The target is a nuclear transport factor 2 family protein from Mycobacteroides abscessus.

Target sequence: MAALVPPLLASCAPRLSPEEEVRRDFDKRVEAYNAGDLARYNSFLCPSFISAINNSGLNTEPEKNLKDGLAAKGKLVVAGFDQVNISGDTATANVLLEYEKISTDVSYHPVMMTFKRANGTWKQCQI

Starting nanobody, numbered sequentially along the chain: QVKLEESGGGLVQAGRSLRLSCAASEHTFSLFAIGWFRQAPGKERESVAVISRSGSKTSYADSVKGRFTISRDNAKKTLYLQMNSLKPEDTAVYYCAALDLGSFDVDSWGQGTQVTVSS

Folding the sequences together gives this model.
């Protein structure tokens, strides 16, 4: 007689899907921006992107730029995050960002963002 | 957020000039740095030029330095790109975008305008 072996329960360790990992890391990036934590914010950007930003000459006062943005526009809010597509170590998502202090009467249009997984973190390597 | 509309693209002969414009409808235009970006077929989108909120600081890709000039008029809510000495390699769709210099997040993109430079 065939013995019924009860199915083993799946591992109890929580596992995020790649799509959920992209959102998690993006939320952490937004938290870092809102905290004014430039070092932590930069940990969600590829080193090549940081180098390009620094070499542009527009980022000579990066801490001041971050503080000025928060003061002028308020905290960053993720108002939309969808159409997440994973291809190996590359991801795209449609992201809608809002700023607390900007009063507009127009609908926001999501921006497609591209991420690359590096060292267990989904990072932005380019605009 | 900021609605952006590019204009001024077209077909031009190499060595000639074009001037792109990007118009915004919202006074919040002045709260953002604005940039011109371009994407050629089969290539990644790249930064061409970026200008700070006040217009006091600018940045250019090495491939366009000395040929392209970015400027803005906050009272008219308009961004410009003067493109001189155009080359076939400048062929692309050109987009304007509003961004924050603290985060380099893009708030909004324009729809794009095609620039085609023939040899």
């Amino acid at each position: 007689m065939a013995a019924l072996v009860p199915p083993l329960l799946a591992s109890c360790a929580p596992r995020l899907s790649p799509e959920e990992e992209v959102r998690r890391d993006f939320d952490k990036r937004v938290e870092a921006y809102n905290a004014g934590d430039l070092a932590r914010y930069n940990s969600f950007l590829c080193p090549s992107f940081i180098s390009a930003i620094n070499n542009s000459g527009l980022n000579t006062e990066p801490e001041k730029n971050l503080k000025d943005g928060l003061a002028a526009k308020g905290k960053l809010v993720v108002a939309g995050f969808d159409q997440v597509n994973i291809s190996g170590d590359t991801a795209t998502a449609n992201v809608l960002l809002e700023y607390e202090k900007i009063s507009t009467d127009v609908s926001y249009h999501p921006v497609m963002m591209t991420f690359k997984r590096a060292n267990g973190t989904w990072k932005q390597c380019q605009i | 957020q900021v609605k952006l509309e590019e204009s001024g693209g077209g077909l031009v002969q190499a060595g000639r000039s074009l001037r792109l414009s990007c118009a915004a409808s919202e006074h919040t235009f002045s709260l953002f740095a604005i940039g011109w970006f371009r994407q050629a077929p089969g290539k990644e989108r790249e930064s061409v030029a970026v200008i700070s909120r006040s217009g006091s600081k600018t940045s250019y890709a090495d491939s366009v330095k000395g040929r392209f000039t970015i400027s803005r008029d906050n009272a008219k809510k308009t961004l410009y790109l003067q493109m001189n000495s155009l080359k076939p390699e400048d062929t692309a769709v050109y987009y304007c975008a509003a961004l924050d210099l603290g985060s380099f997040d893009v708030d909004s993109w324009g729809q794009g305008t095609q620039v085609t430079v023939s040899s």

All structures and effects on binding described here are computed predictions, and none has been measured.

The first candidate is G102I/S103D, in the binder's CDR3. G102 lies loosely against target Y33, Y41, N65 and L66, while S103 packs against both tyrosines and makes a backbone hydrogen bond to Y41. The predicted outcome is a large loss of binding, so the starting design remains the reference. The candidate cannot be placed reliably on the target, leaving no new contacts to interpret. A bulky branch, a charge between aromatic rings, or both may be more than this site accepts.

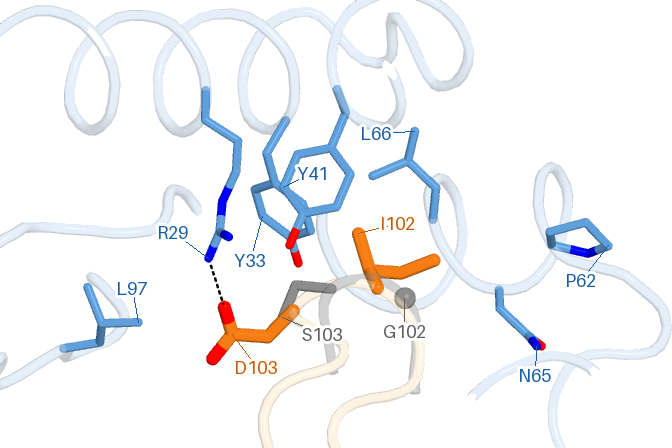
G102I/S103D near target Y33, Y41, N65 and L66, with old side chains in gray, new ones in orange and target residues in blue. Throughout, dashed lines are the polar contacts of just the one model drawn; the text counts only contacts that most of the models share.

S103N/S108G changes the same serine, along with a CDR3 serine that only grazes target V111. The computed verdict is an impaired binder. N103 keeps the contacts with target Y33 and Y41 and adds a hydrogen bond to Y99, while G108 has no lasting contact. The pose shifts, however, separating binder S59 from target L58 and binder W109 from target V111. The extra bond apparently does not pay for the lost packing.

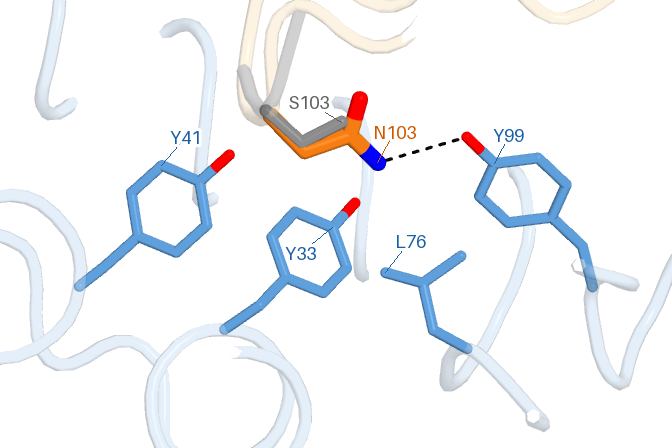
S103N among target Y33, Y41, L76 and Y99.

T58A/L101D replaces a CDR2 threonine that brushes target L58 and a CDR3 leucine that rests on target L58 and N65. When the pair is introduced, predicted binding improves, and this candidate becomes the reference. A58 makes no stable contact. D101 stays against target N65 and gains a backbone hydrogen bond to it. Its neighbor D100 gives up packing with target K73 but gains hydrogen bonds to Y33 and Y99, plus packing with Y99. A better seated CDR3 is a plausible cause, although the two edits are not separated.

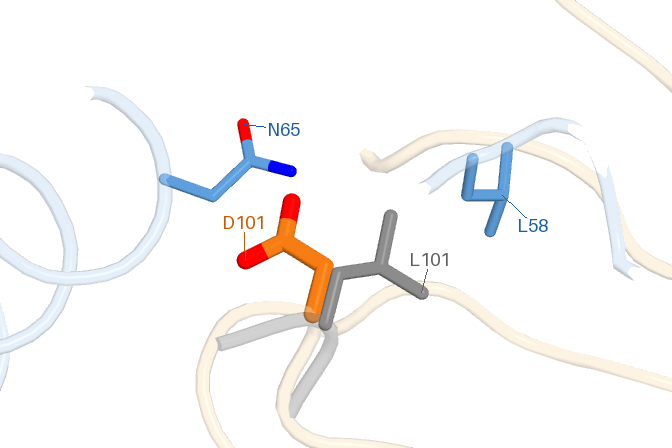
L101D beside target L58 and N65.

In L31I/G102A, the CDR1 leucine starts out against target K73 and I102, with a backbone hydrogen bond to K73, and the glycine lightly touches target Y33, N65 and L66. The pair weakens predicted binding. A102 now packs against target N65 and L66, and I31 keeps the leucine's packing partners but loses its hydrogen bond. Binder F32 also leaves target I102, and binder Q1 loses target L96 and H109. Branching close to the backbone at position 31 may unsettle CDR1.

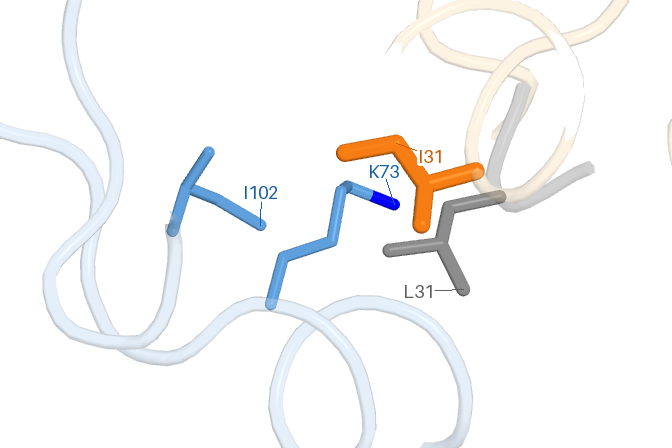
L31I next to target K73 and I102.

G102A/D105L combines the same edit of the loosely held glycine with replacement of a CDR3 aspartate that forms a salt bridge with target R29 and touches L97. This candidate is predicted to outperform the reference, and both edits are carried forward. A102 again meets target N65 and L66, while L105 lies against target F26, R29, L97 and M113. Filling this largely nonpolar patch seems worth more than the salt bridge. Because G102A appears in both a loss and a gain, its own contribution remains uncertain.

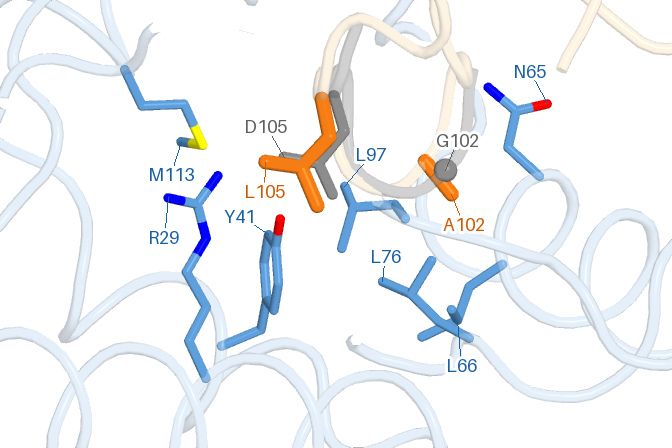
G102A/D105L with target R29, N65, L66, L97 and M113.

F104Y/L105R alters that new leucine and the adjacent phenylalanine, which sits against target F49, I53, L58 and N59. The prediction is a severe regression from the reference. Y104 packs with target L45, F49 and I53 and hydrogen-bonds to N59. R105 bonds to target Y99 but retains only L97 of the leucine's packing partners. The hydrogen bonds from binder L31 to target K73 and binder D100 to target Y33 disappear. Polar groups probably suit these greasy surfaces poorly, and target R29 may repel the arginine.

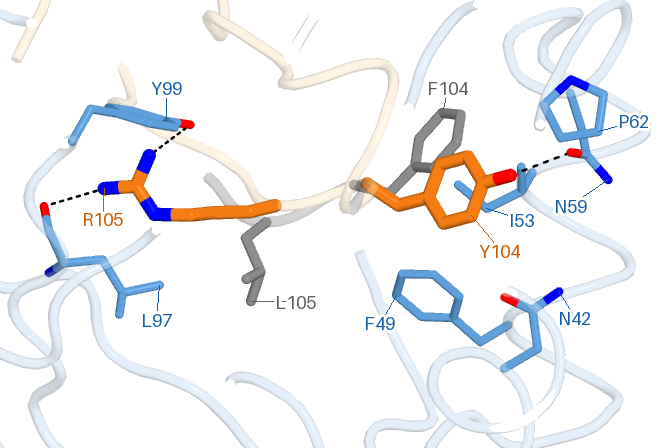
F104Y/L105R amid target F49, I53, N59, L97 and Y99.

S59D/F104K edits the same phenylalanine and a CDR2 serine that touches target S56 and hydrogen-bonds to its backbone. The modelled result is a loss of binding. D59 contacts target S56 and L58 without that bond. K104 still lies along target F49 and I53 and bonds to N59, but no longer reaches L58, and binder D101 loses its hold on target N65. Lysine's thin, charged chain may be a poor substitute for a ring, though the missing CDR2 bond could matter too.

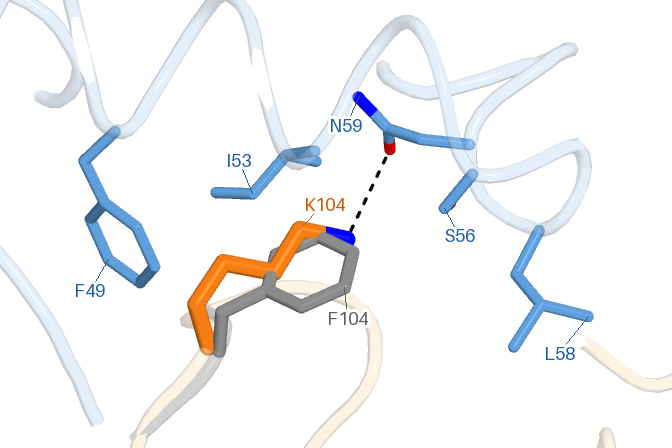
F104K with target F49, I53, S56, L58 and N59.

L31R/S108D puts charges in place of the leucine on target K73 and I102 and the serine at the edge of target V111. The candidate is predicted to be a poorer binder. D108 gains a hydrogen bond to target H109, but R31 keeps only target I102, and binder D100 loses its bond to target Y33. Arginine is plausibly an unwelcome neighbor for the positive K73, and the new bond does not appear to compensate.

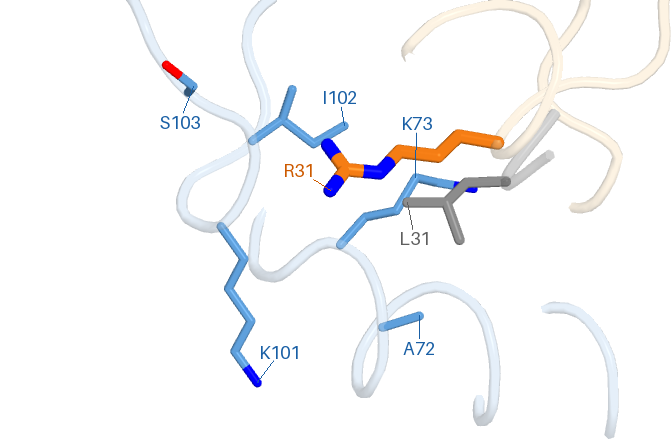
L31R near target A72, K73, K101 and I102.

L31N/S103T revisits that leucine together with the serine lodged against target Y33 and Y41. With these edits in place, computed binding declines. T103 preserves the serine's contacts and adds a backbone hydrogen bond to target R29. N31 still touches target K73 but loses the backbone bond and target I102, and binder F32 comes away from both residues. The contacts point to a loosened CDR1, although a cost from threonine's extra methyl cannot be excluded.

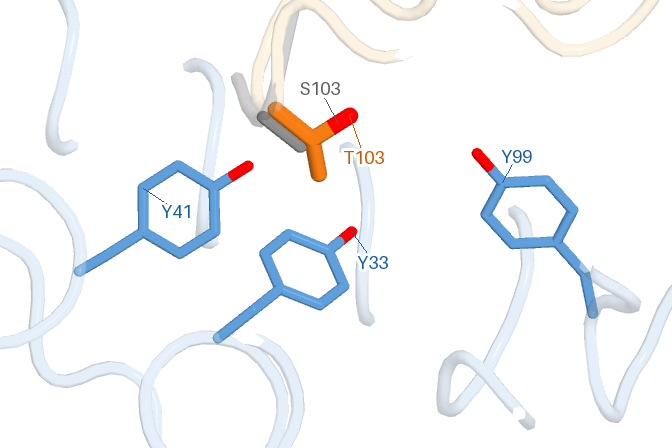
S103T beside target Y33, Y41 and Y99.

D107E lengthens a CDR3 acid that only skims target L97, Y99 and V111. The edit has no appreciable effect on predicted binding, and the reference keeps D107. Glutamate skims the same residues just as lightly. With the charge unchanged and the side chain at the margin of the interface, an extra methylene probably has little to act on.

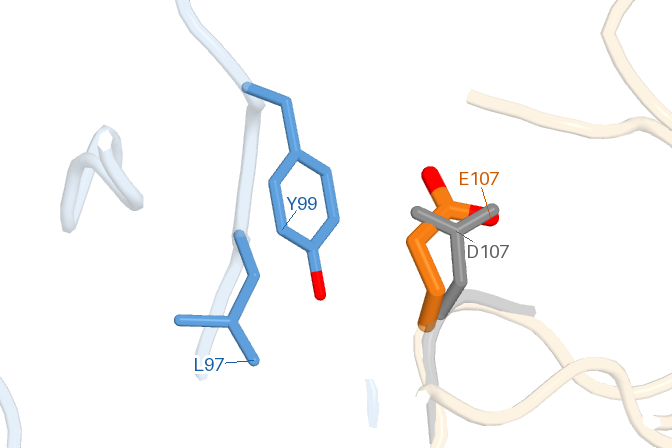
D107E near target L97 and Y99.

A33F/S103F places aromatic rings at a CDR1 alanine in slight contact with target L58 and at the serine on target Y33 and Y41. The reference is expected to remain the better binder. F33 packs against target L58, while F103 abandons the tyrosines for target I53, L58 and N59. The binder shifts, breaking the salt bridge between its D100 and target K73, which pairs with binder D101 instead. The likely explanation is that the added bulk cannot be housed in the original pose.

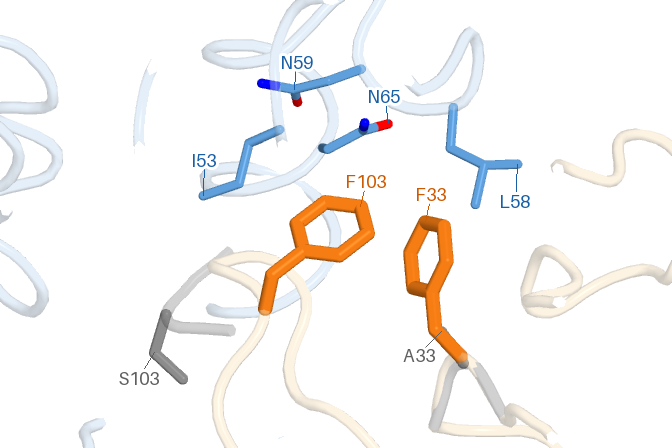
A33F/S103F with target I53, L58, N59 and N65, the old binder overlaid on the new pose.

F32S/A33N changes the same alanine and the CDR1 phenylalanine that rests on target K73, Y99 and I102. In the prediction, this is a major step down from the reference. Neither new residue holds a contact with the target. Binder L31 also loses target K73, and binder S59 loses its bond to the backbone of target S56. Removing the ring probably takes away a support for CDR1, though the asparagine's share is unknown.

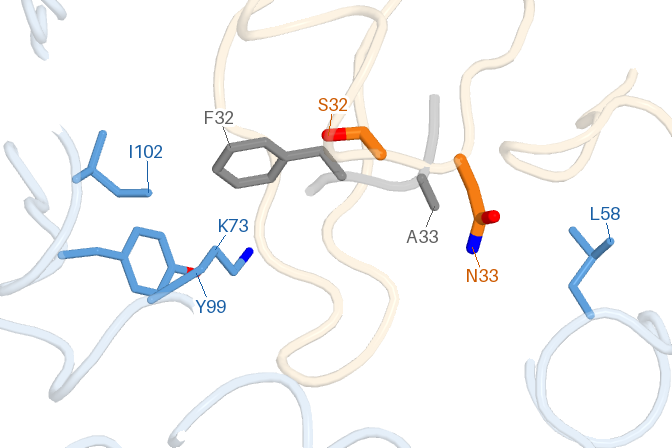
F32S/A33N with target L58, K73, Y99 and I102.

S59L/V106P replaces the serine bonded to target S56 and a CDR3 valine lying on target V111. The outcome is a steep fall in predicted binding. The pose changes: L59 meets target L58 and I127, while P106 hardly reaches V111. Binder F32, D101 and F104 lose contacts with target I102, N65 and F49, respectively. Leucine cannot supply serine's hydroxyl and proline constrains the loop backbone, so either could drive the rearrangement.

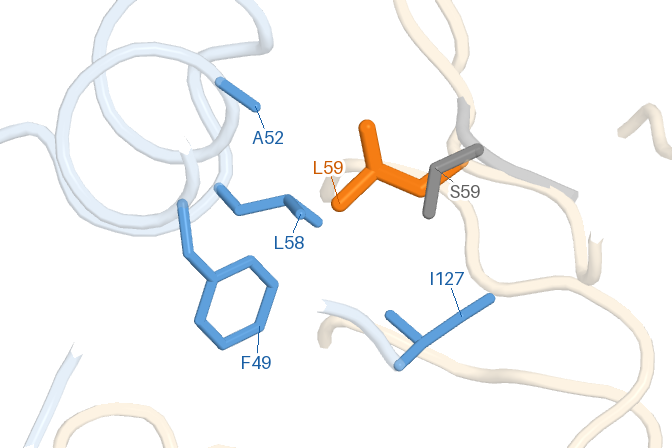
S59L with target F49, A52, L58 and I127, the old binder overlaid on the new pose.

V50M lengthens a CDR2 side chain that packs against target L58. The computed verdict is an improved binder, which becomes the reference. M50 keeps target L58 and also reaches S56, and binder F104 gains contact with S56 as well. The gain belongs to this single edit, probably because the longer, flexible methionine fills spare room without displacing its neighbors.

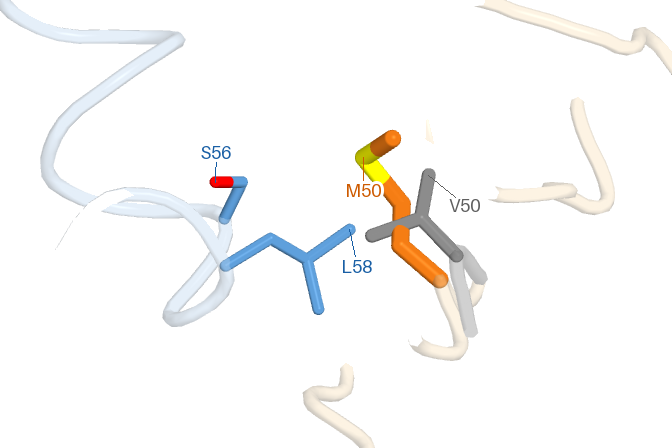
V50M against target S56 and L58.

L105D/D107V restores aspartate in place of the leucine on target F26, R29, L97 and M113, and makes the peripheral acid near target Y99 nonpolar. When both enter the reference, modelled binding drops. D105 recovers the salt bridge with target R29 and bonds to Y41, but loses F26 and M113. V107 packs against target Y99. Despite the accompanying edit, the result supports the earlier inference that position 105 gains more from nonpolar packing than from charge pairing.

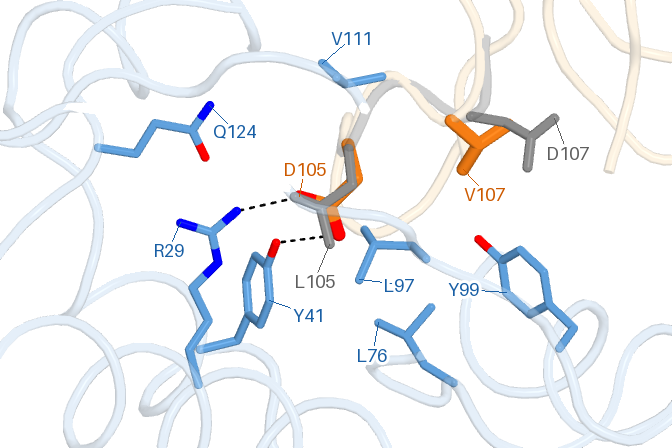
L105D/D107V among target R29, Y41, L97, Y99 and V111.

D101S shortens and neutralizes the aspartate that packs against target N65 and makes a backbone hydrogen bond to it. The edit weakens predicted binding. S101 retains the bond but not the packing, and binder R53 loses both its hydrogen bond to target N65 and its salt bridge with target D68. The aspartate may therefore help position that CDR2 arginine, in addition to touching the target itself.

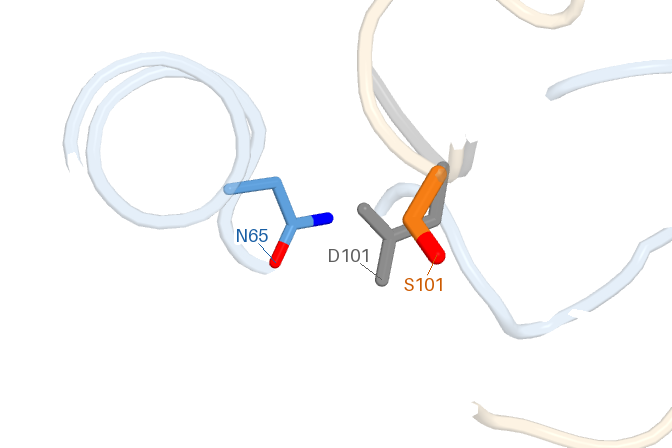
D101S beside target N65.

V106I enlarges a valine that, in the current reference, makes only glancing contact with target L97, V111 and I127. The candidate is expected to roughly match the reference, and the edit is not kept. I106 does pack against target V111, but the contacts do not explain why this brings no benefit.

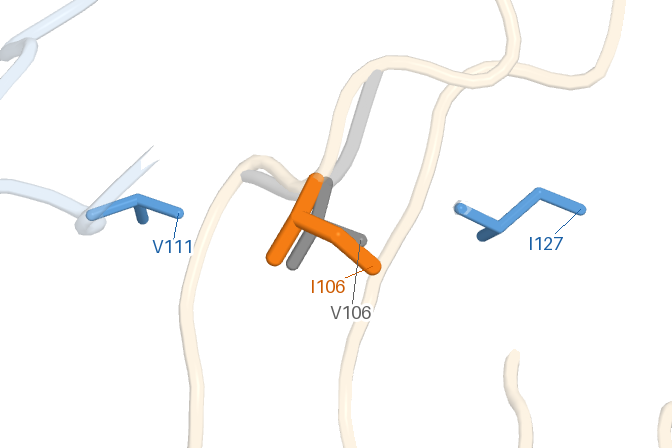
V106I near target V111 and I127.

K57L/F104V replaces a CDR2 lysine hydrogen-bonded to target T60 and the phenylalanine that now spans target F49, I53, S56, L58 and N59. The prediction is a large regression. L57 loses the bond and merely brushes target G57 and T60, while V104 reaches only target F49 and I53. Binder M50 also loses target S56, and binder R53 loses its salt bridge. Valine is probably too small for this surface, although the lysine's loss may contribute.

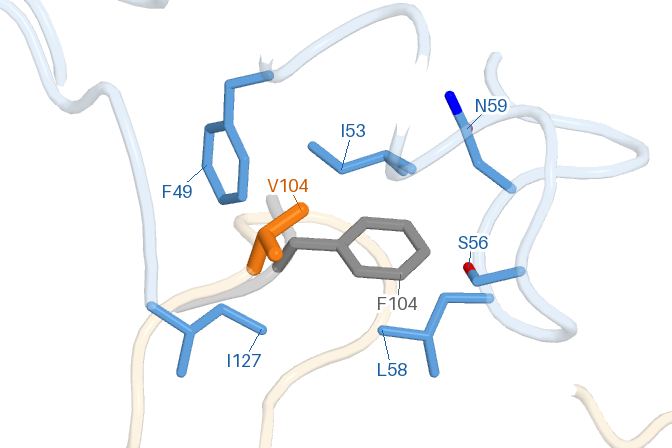
F104V with target F49, I53, S56, L58 and N59.

The best design overall carries V50M/T58A/L101D/G102A/D105L. It is predicted to bind far better than the starting nanobody, and its interface is modelled with confidence.

Final sequence: QVKLEESGGGLVQAGRSLRLSCAASEHTFSLFAIGWFRQAPGKERESVAMISRSGSKASYADSVKGRFTISRDNAKKTLYLQMNSLKPEDTAVYYCAALDDASFLVDSWGQGTQVTVSS

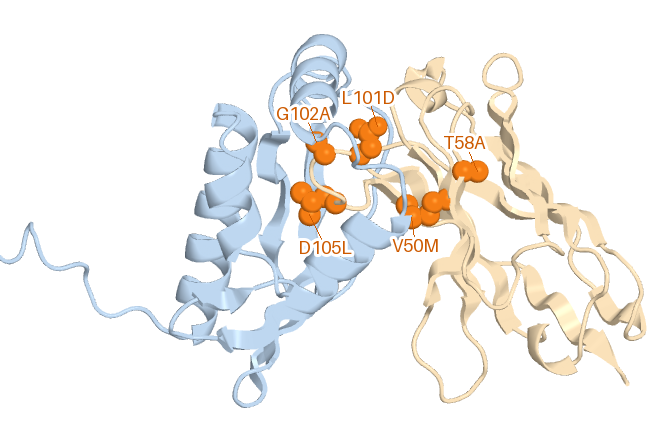
The whole final complex, with the target in pale blue, the binder in pale orange and side chains that differ from the start as orange spheres.

The predictions favor an interface carried by binder positions 100 to 105 of CDR3. D100 pairs with target K73 and bonds to Y33, and position 101, against target N65, does better with aspartate than serine. Small residues follow: alanine at 102 against target N65 and L66, and serine at 103 against target Y33 and Y41. Then come large nonpolar side chains, with phenylalanine at 104 covering target F49, I53 and L58, and leucine at 105 on target F26, L97 and M113.

Around that core, the favored design keeps binder L31 and F32 on target K73 and I102, and methionine at 50 reaching target S56 and L58. Binder R53, K57 and S59 supply polar links to target D68, T60 and S56, respectively. Conservative edits at binder 106 and 107 make little predicted difference. With the caution that most come from paired edits, the predictions argue against bulk at 102 or 103, charge at 104 or 105, replacing L31, shrinking F32 or F104, and proline at 106. They also discourage trading established packing for a new hydrogen bond or salt bridge.